Designing a minibinder against a nucleotidyltransferase family protein

The target is a nucleotidyltransferase family protein, possibly a single domain of it. The site combines the end of a helix near its N-terminus with strands and loops from later in the chain.

Target sequence: MDTEKKLAALVKIAEILNQNGITWAVGASSLLYIKGITHDFHDIDIMISENDVEKVKALLSDYETLQQRIPNAQYKSKAFLEYMIEGIEFDIIAGFTIVAEDVEHYFPLKKENIKEITFIDNMPIPLQSVEEWKTYYSLMGKIEKAQMIELHLKD

The starting minibinder has 78 residues and no reliably predicted placement on the target.

Starting sequence: QIFDIEDLPFDFDPREIYLYGLALGALKKLGIKDKKEKEKLLEEVFDELVKNFTEFISKNSSKETEEFIAEKIKELLN

Structure prediction before any mutation:
Amino acid sequence: MDTEKKLAALVKIAEILNQNGITWAVGASSLLYIKGITHDFHDIDIMISENDVEKVKALLSDYETLQQRIPNAQYKSKAFLEYMIEGIEFDIIAGFTIVAEDVEHYFPLKKENIKEITFIDNMPIPLQSVEEWKTYYSLMGKIEKAQMIELHLKD
Amino acid sequence: QIFDIEDLPFDFDPREIYLYGLALGALKKLGIKDKKEKEKLLEEVFDELVKNFTEFISKNSSKETEEFIAEKIKELLN
């Protein structure tokens, strides 16, 4: 699927989330692409505030779900919702939690931590920081991606 | 293009961010394309746009809202 179609799907979902006052931001591979660190991405990863989970479920109820995760200690994140939208997988996560060396690292999305926006077709797309994603990829053991971010930050 | 939120004329609020994006589109529709000119103009008028359009955005499409914002900006500029 070409990048223009992926970004159009992102814009479509962004309009819904923005119109309804959802606290959200793009992370992971699509963030790296938007920041110019990579030249492609496959899935769209979105963080939301934990307070918005049920509202987001209602807003996106007409889209095909791929998987619904039950929030509990075994899965660590409060919610991990997967949708197929316009042929693109969207991963929507609240209460993002990474288990590394048997320690739980909890990274909830909070609106005061969202520092950057991009605009695609005049639709605002709030962004997570590449600094926080360097930390996340390191904790996940994805060292190559963490190193790509480190190189970008030195430019 | 990427923007630091601290350079925008408001505290972070998803609906205000959305409205700001629509206002940028409205200014483009009015023929104002220079980034710094748009930002300076919105710094002056954005509070009034928030007052007039915050409830409007939940009831209307982005295209409709952008058109009404363009009319409101013309009104505010005299």
């Amino acid at each position: 699927m070409d990048t223009e179609k992926k970004l159009a799907a992102l814009v479509k979902i962004a309009e819904i989330l923005n119109q309804n006052g959802i606290t959200w931001a793009v992370g992971a591979s699509s963030l790296l692409y938007i920041k110019g660190i990579t030249h492609d991405f496959h899935d769209i990863d979105i963080m939301i505030s934990e307070n918005d989970v049920e509202k987001v479920k209602a807003l996106l109820s007409d889209y095909e779900t791929l998987q619904q995760r039950i929030p509990n200690a075994q899965y660590k994140s409060k919610a991990f919702l997967e949708y197929m939208i316009e042929g693109i997988e969207f991963d929507i996560i609240a209460g993002f939690t990474i288990v590394a060396e048997d320690v739980e690292h909890y990274f909830p999305l909070k609106k005061e931590n969202i520092k950057e926006i991009t605009f695609i077709d005049n639709m605002p797309i709030p962004l997570q920081s590449v600094e926080e994603w360097k930390t996340y990829y390191s904790l996940m053991g994805k060292i190559e991606k963490a190193q790509m971010i480190e190189l970008h930050l030195k430019d | 293009q990427i923007f630091d939120i601290e350079d925008l004329p408001f505290d972070f609020d998803p609906r205000e961010i959305y409205l700001y994006g629509l206002a940028l589109g409205a200014l483009k529709k009015l023929g104002i394309k220079d980034k710094k000119e748009k930002e300076k103009l919105l710094e002056e008028v954005f509070d009034e746009l928030v007052k007039n359009f915050t409830e409007f955005i939940s009831k209307n499409s982005s295209k409709e809202t952008e058109e009404f914002i363009a009319e409101k900006i013309k009104e505010l500029l005299n």

Everything said here about structures, outcomes and binding comes from computed predictions rather than measurement. Each variant is made from, and compared with, the working design, meaning the best design so far. Replacements always refer to the binder.

1. Q: How does I2T/I5Y/L24Y compare with the start? A: It scores about level and is not kept. The variant does take up a defined position, with binder T2 against target E116 and T118, and binder Y5 forming a backbone hydrogen bond with target K115. Binder Y24, in the first helix, finds no lasting partner.

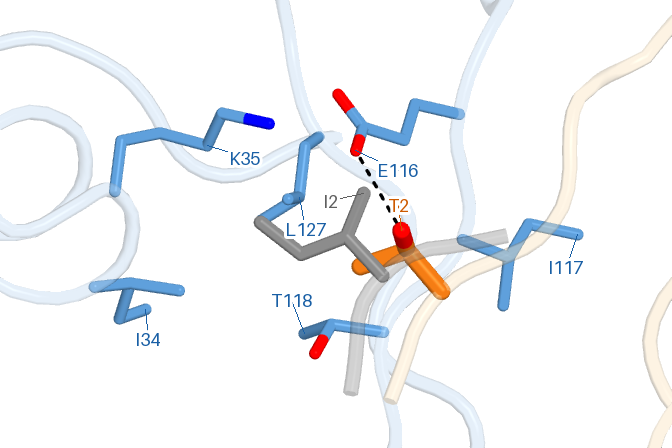
I2T near target K35, E116 and T118, with the old side chain gray, the new one orange and target residues blue. The close-ups each come from a single predicted structure, whose polar contacts are dashed; the discussion ignores those that don't recur across predictions.

2. Q: What does F3Y/F12E do in the binder's opening loop? A: The design scores much as before, so the start stays. Adding a hydroxyl to one ring and exchanging another ring for an acid leaves the binder's placement uncertain.

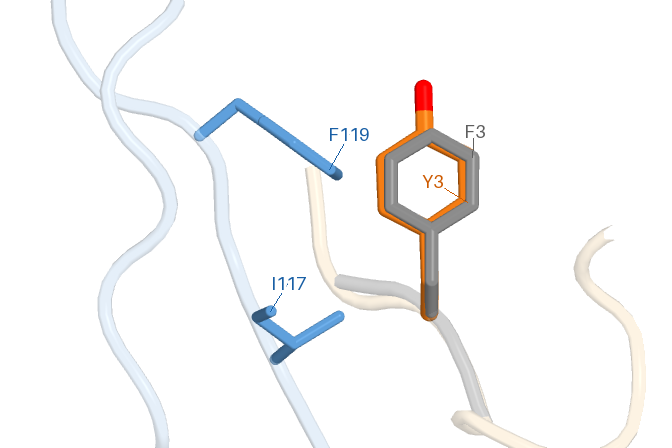
F3Y with target I117 and F119.

3. Q: What follows from F3Y/I17K/I57G? A: The result is again level, and nothing is kept. Two helical isoleucines give way to a charged lysine and a flexible glycine, but there is no dependable interface to interpret before or after.

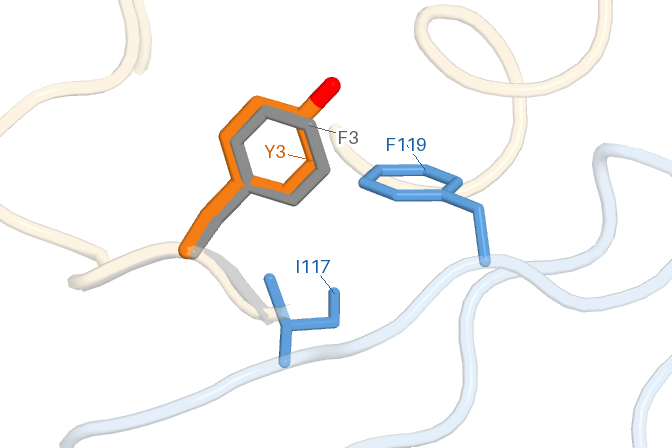
F3Y beside target I117 and F119.

4. Q: How does I17V/Y18N/S58T fare? A: It scores below the start and is dropped. Two side chains in the first helix shrink and one in the second gains a branch. Neither design docks convincingly, so contacts cannot explain the difference.

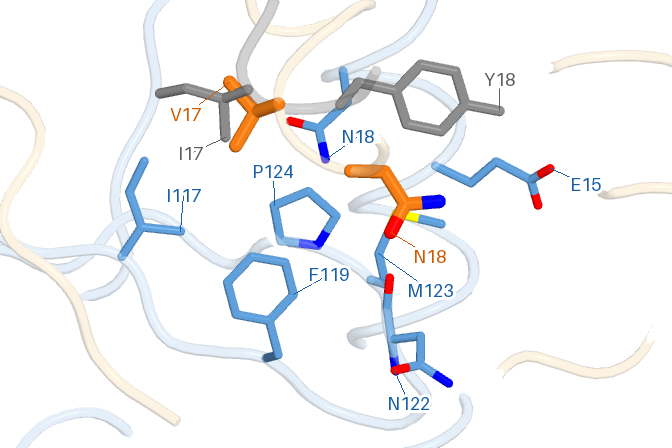
Y18N and I17V near target E15, N18, F119 and P124.

5. Q: What is the effect of I5V/K28E? A: This pair scores above the start and becomes the working design. The binder now has a defined position, with its loop residue V5 lying against target K115, E116 and I117 and pairing backbones with target K115. Binder E28, in the first helix, hydrogen-bonds to target N122, whose amide is a plausible partner for a carboxylate. Either replacement, or both, could be responsible.

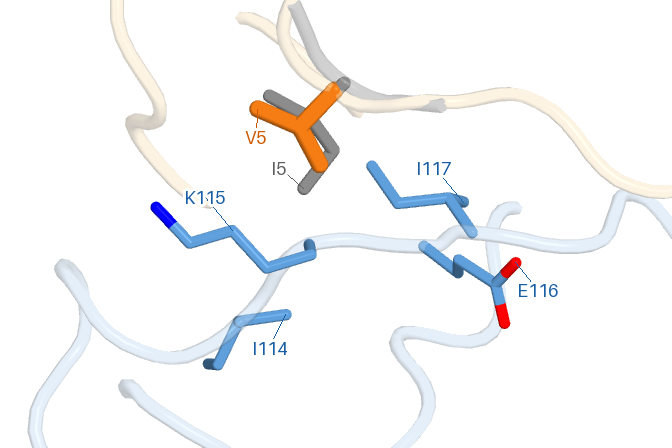
I5V with target I114, K115, E116 and I117.

6. Q: Where does V5E/R15D/Y18D land? A: It scores far below the working design and is discarded. Binder V5 had rested on target K115 to I117, binder R15 on target G21, and binder Y18 on target E15, N18, Q19, M123 and P124. Now no reliable placement remains. Three new acids probably sacrifice packing and may repel target E15 and E116.

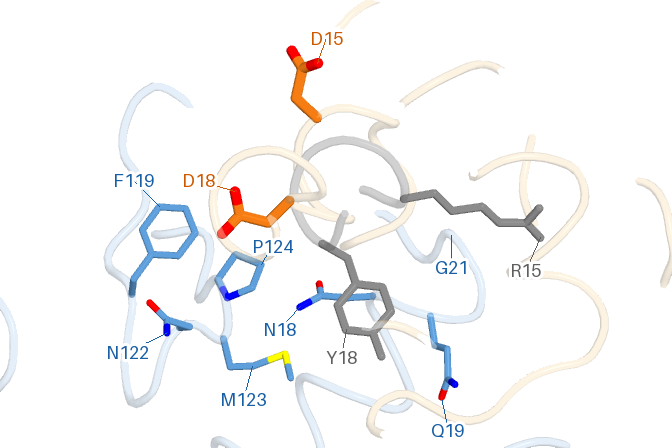
Y18D and R15D, laid onto the earlier design's pose, near target N18, Q19, G21 and M123.

7. Q: What happens with Y20S/L24F in the first helix? A: The variant scores below the working design, which stays. Binder position 20 only grazes target F119 with either side chain. Binder F24 settles against target F119, whereas the leucine brushed target N122. Loop contacts also shift, with binder F12 leaving target I117 and binder F10 reaching it. That rearrangement may offset the new aromatic contact.

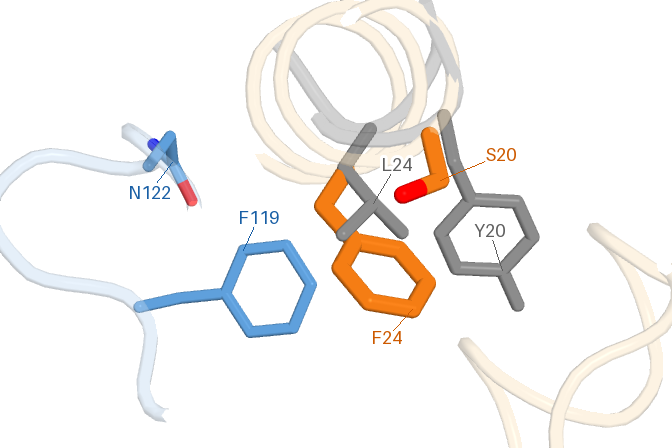
L24F and Y20S with target F119 and N122.

8. Q: What does F12Y do on its own? A: It scores far above the working design and is carried forward. Both rings at this loop position lie against target K111, I114 and I117. Elsewhere, binder D13 gains a salt bridge to target K111, and binder I17 reaches target F119. The added hydroxyl may suit this partly polar spot and help seat the loop, though no hydrogen bond from it is evident.

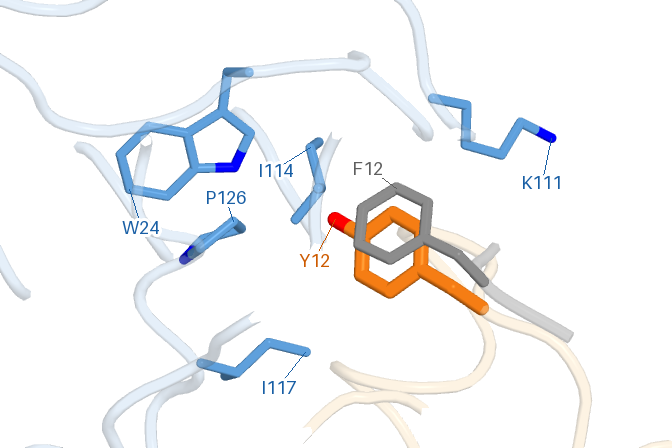
F12Y among target W24, K111, I114, I117 and P126.

9. Q: How does S58L in the second helix compare? A: It scores below the working design and is left behind. Serine and leucine both merely skim target Q19, so the contacts offer no explanation.

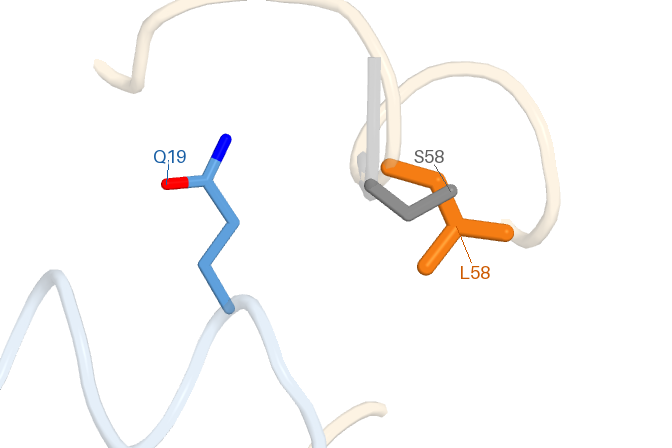
S58L beside target Q19.

10. Q: What comes of Q1T/Y18T? A: Scoring far below the working design, it is rejected. Binder Q1 had a backbone hydrogen bond to target T118, and binder Y18 covered target E15, N18, Q19 and M123. The variant has no dependable placement. Threonine is probably too small to replace that ring, although the two replacements are not separated.

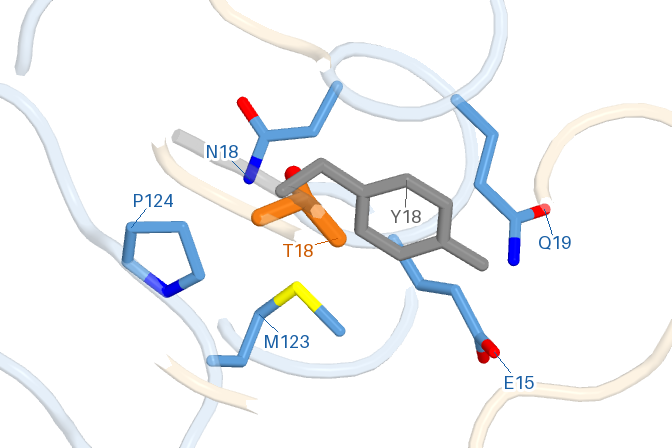
Y18T with target E15, N18, Q19 and M123.

11. Q: What does F3Y do alone? A: It scores about even with the working design and is not adopted. Either residue pairs its backbone with target I117 and rests against target F119, so the hydroxyl appears tolerated. Binder L24 also gains contact with target F119.

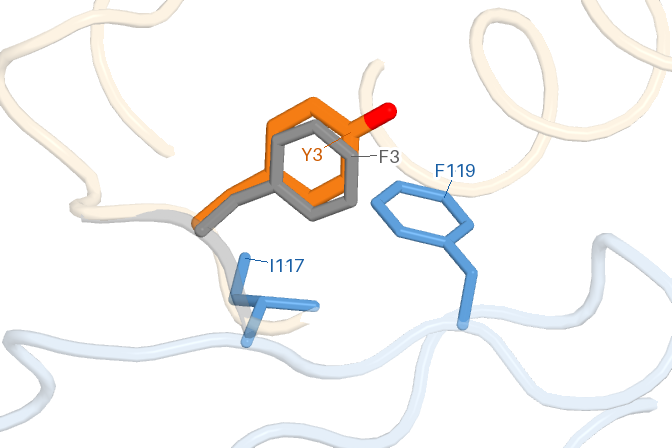
F3Y next to target I117 and F119.

12. Q: How does Y12S/D13E turn out? A: This variant scores far below the working design and is dropped. Binder S12 still touches target K111 and hydrogen-bonds to the backbone of target I114, but the ring's packing on target I114 and I117 is gone. Binder E13 retains the salt bridge to target K111, while binder I17 loses target F119. Removal of the ring seems the likelier cause.

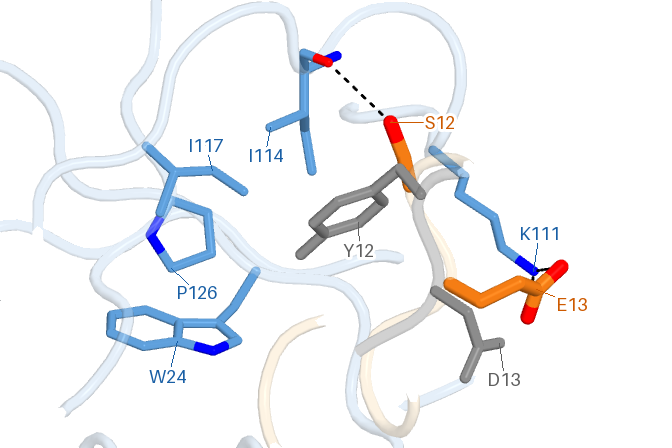
Y12S and D13E near target K111, I114 and I117.

13. Q: What is the result of F3Y/I17V? A: It scores above the working design, and both replacements are kept. Binder Y3 preserves the contacts with target I117 and F119, and binder V17, like isoleucine, sits against target I117, F119 and P124. Since F3Y alone was neutral, the gain probably involves the smaller valine, alone or together with the tyrosine. The contacts do not show why.

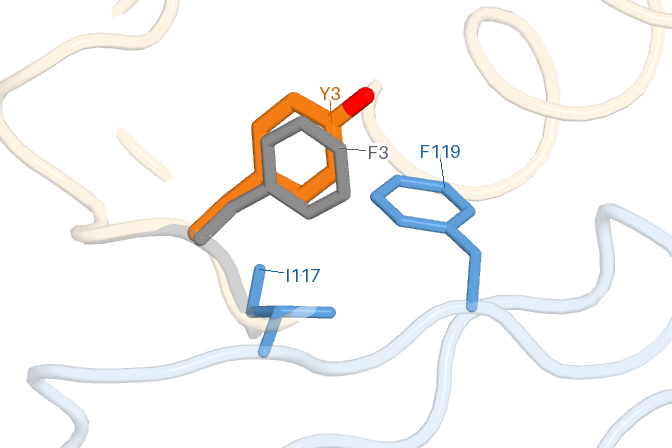
F3Y alongside target I117 and F119.

14. Q: Where does V17L/Y18L/N60D stand? A: It scores below the working design and goes no further. Binder L17 loses target F119, binder L18 loses target E15, and binder D60 lacks the backbone hydrogen bond that asparagine made to target Q19. The salt bridge from binder D13 also disappears. Side-chain shape may matter here, since leucine supplies hydrophobicity without reproducing the contacts.

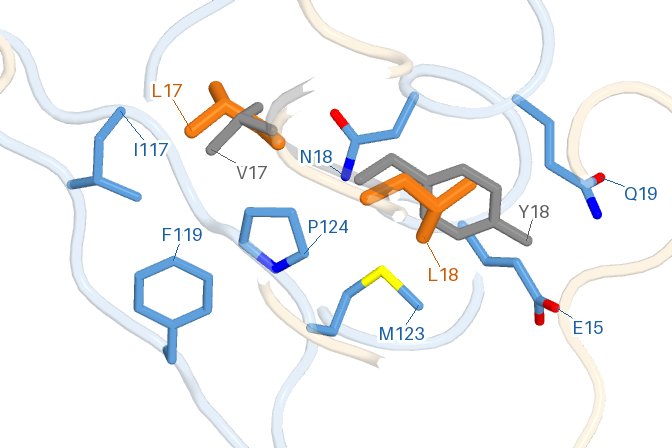
Y18L and V17L with target E15, Q19, I117, F119 and M123.

15. Q: What does V5W change? A: The design scores below the working one, so valine stays. Tryptophan keeps the backbone bond to target K115 and contact with target I117, but gives up target I114 and E116. Binder V17 also loses target F119, despite added contacts from binder Y12 and Y18. The bulky indole probably fits this stretch less closely.

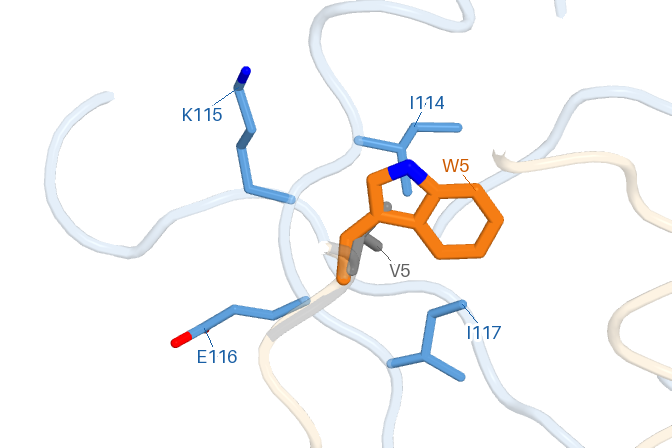
V5W with target I114, K115, E116 and I117.

16. Q: How does E16V/L24Q/F56Y perform? A: It scores above the working design and takes its place. Binder helix positions 16 and 56 have no persistent target contact before or after, and binder position 24 still only brushes target N122. Binder I2 gains target K35, while binder Y12 loses target I117. These contacts do not explain the gain, which might arise within the binder's own fold.

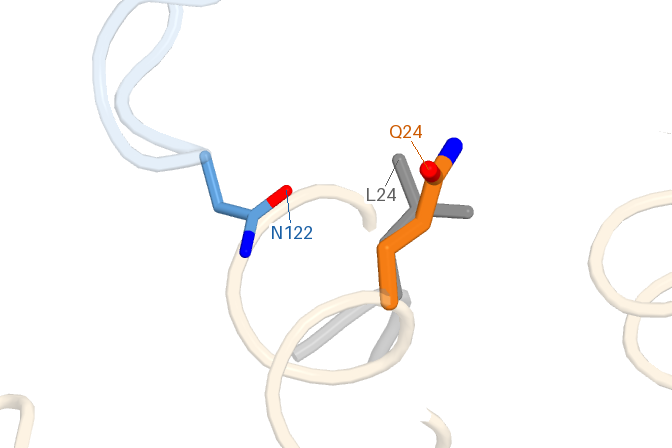
L24Q beside target N122.

17. Q: What follows from Y12R/L22Y/E28V? A: It scores far below the working design and is discarded. Binder Y12 had lain against target K111 and I114, binder L22 had grazed target N122, and binder E28 had hydrogen-bonded to that asparagine. The placement is now unreliable. Arginine may be repelled by target K111, and valine's side chain cannot hydrogen-bond, but no single cause is isolated.

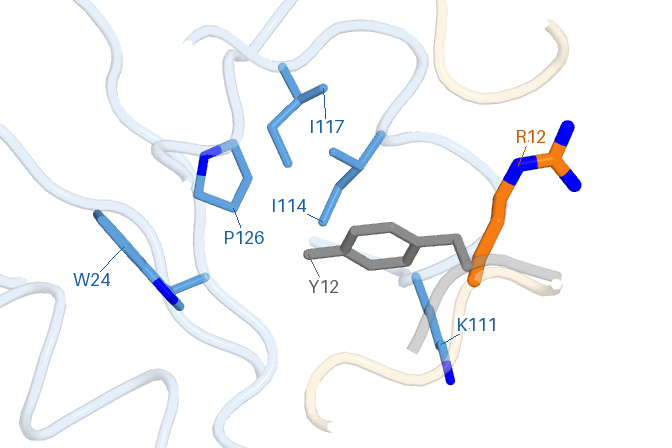
Y12R among target W24, K111, I114 and I117.

18. Q: What is the effect of D4K/V5I/R15K? A: It scores roughly level, leaving the working design unchanged. Binder K4 removes a negative charge near target E116, binder I5 matches valine's contacts, and binder K15 extends from target G21 to Q19 and N20. Binder Y12 loses target I114, so small gains and losses may cancel.

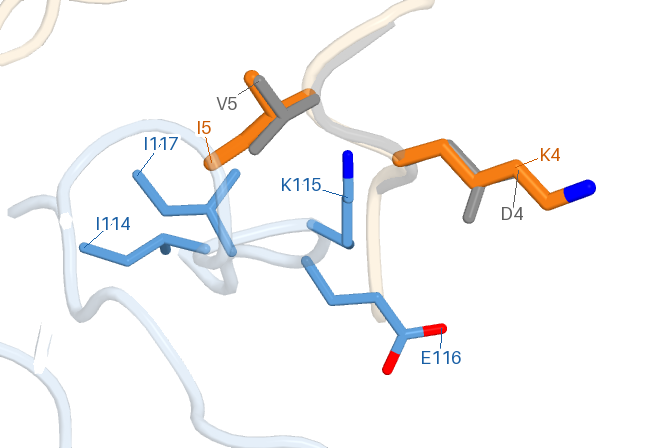
V5I and D4K near target I114, K115, E116 and I117.

19. Q: How does Q1H/P14V compare? A: It scores on a par with the working design and is not kept. Binder H1 retains the backbone hydrogen bond to target T118. Binder position 14, in the first helix, keeps target G21 and trades target I22 for N18. Binder Y12 gains a backbone hydrogen bond to target K111, perhaps offsetting the loss of binder D13's salt bridge and binder V5's contact with target I117.

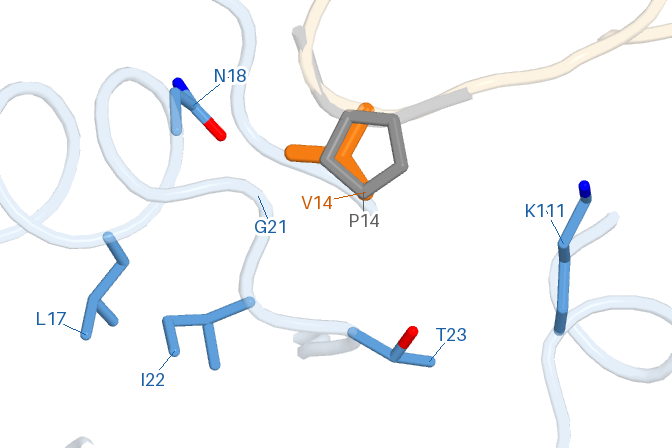
P14V with target N18, G21, I22 and K111.

The best design overall is variant 16, which carries F3Y/I5V/F12Y/E16V/I17V/L24Q/K28E/F56Y. It scores far above the start, and its interface is predicted with confidence.

Final sequence: QIYDVEDLPFDYDPRVVYLYGLAQGALEKLGIKDKKEKEKLLEEVFDELVKNFTEYISKNSSKETEEFIAEKIKELLN

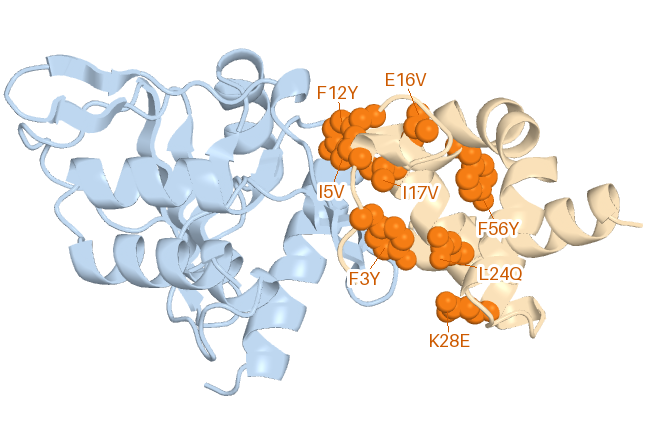
The whole final complex, with the target pale blue, the binder pale orange and side chains that differ from the start as orange spheres.

The predictions favor a binder whose opening loop runs along target K115 to F119, with binder positions 3 and 5 pairing backbones with target I117 and K115. Binder position 3 accepts phenylalanine or tyrosine against target F119. Position 5 suits a compact branched side chain, with valine preferred to tryptophan and isoleucine tolerated alongside other replacements.

The clearest single preference is tyrosine at binder position 12, against target K111 and I114, next to an acid at binder position 13 that can pair with that lysine. In the first helix, the predictions favor valine at 17 against target I117, F119 and P124, and tyrosine at 18 across target E15, N18, Q19 and M123. Hydrogen bonds from binder E28 to target N122, and from binder I57, N60 and S62 to the target helix carrying E15 and Q19, complete the modelled interface.

The main thing to avoid is removing the aromatic ring at binder position 12 or 18. Every variant that scores far below its working design loses one of them, though always together with other replacements. Larger hydrophobic side chains at the fringe, as in S58L or Y20S/L24F, also bring no predicted benefit.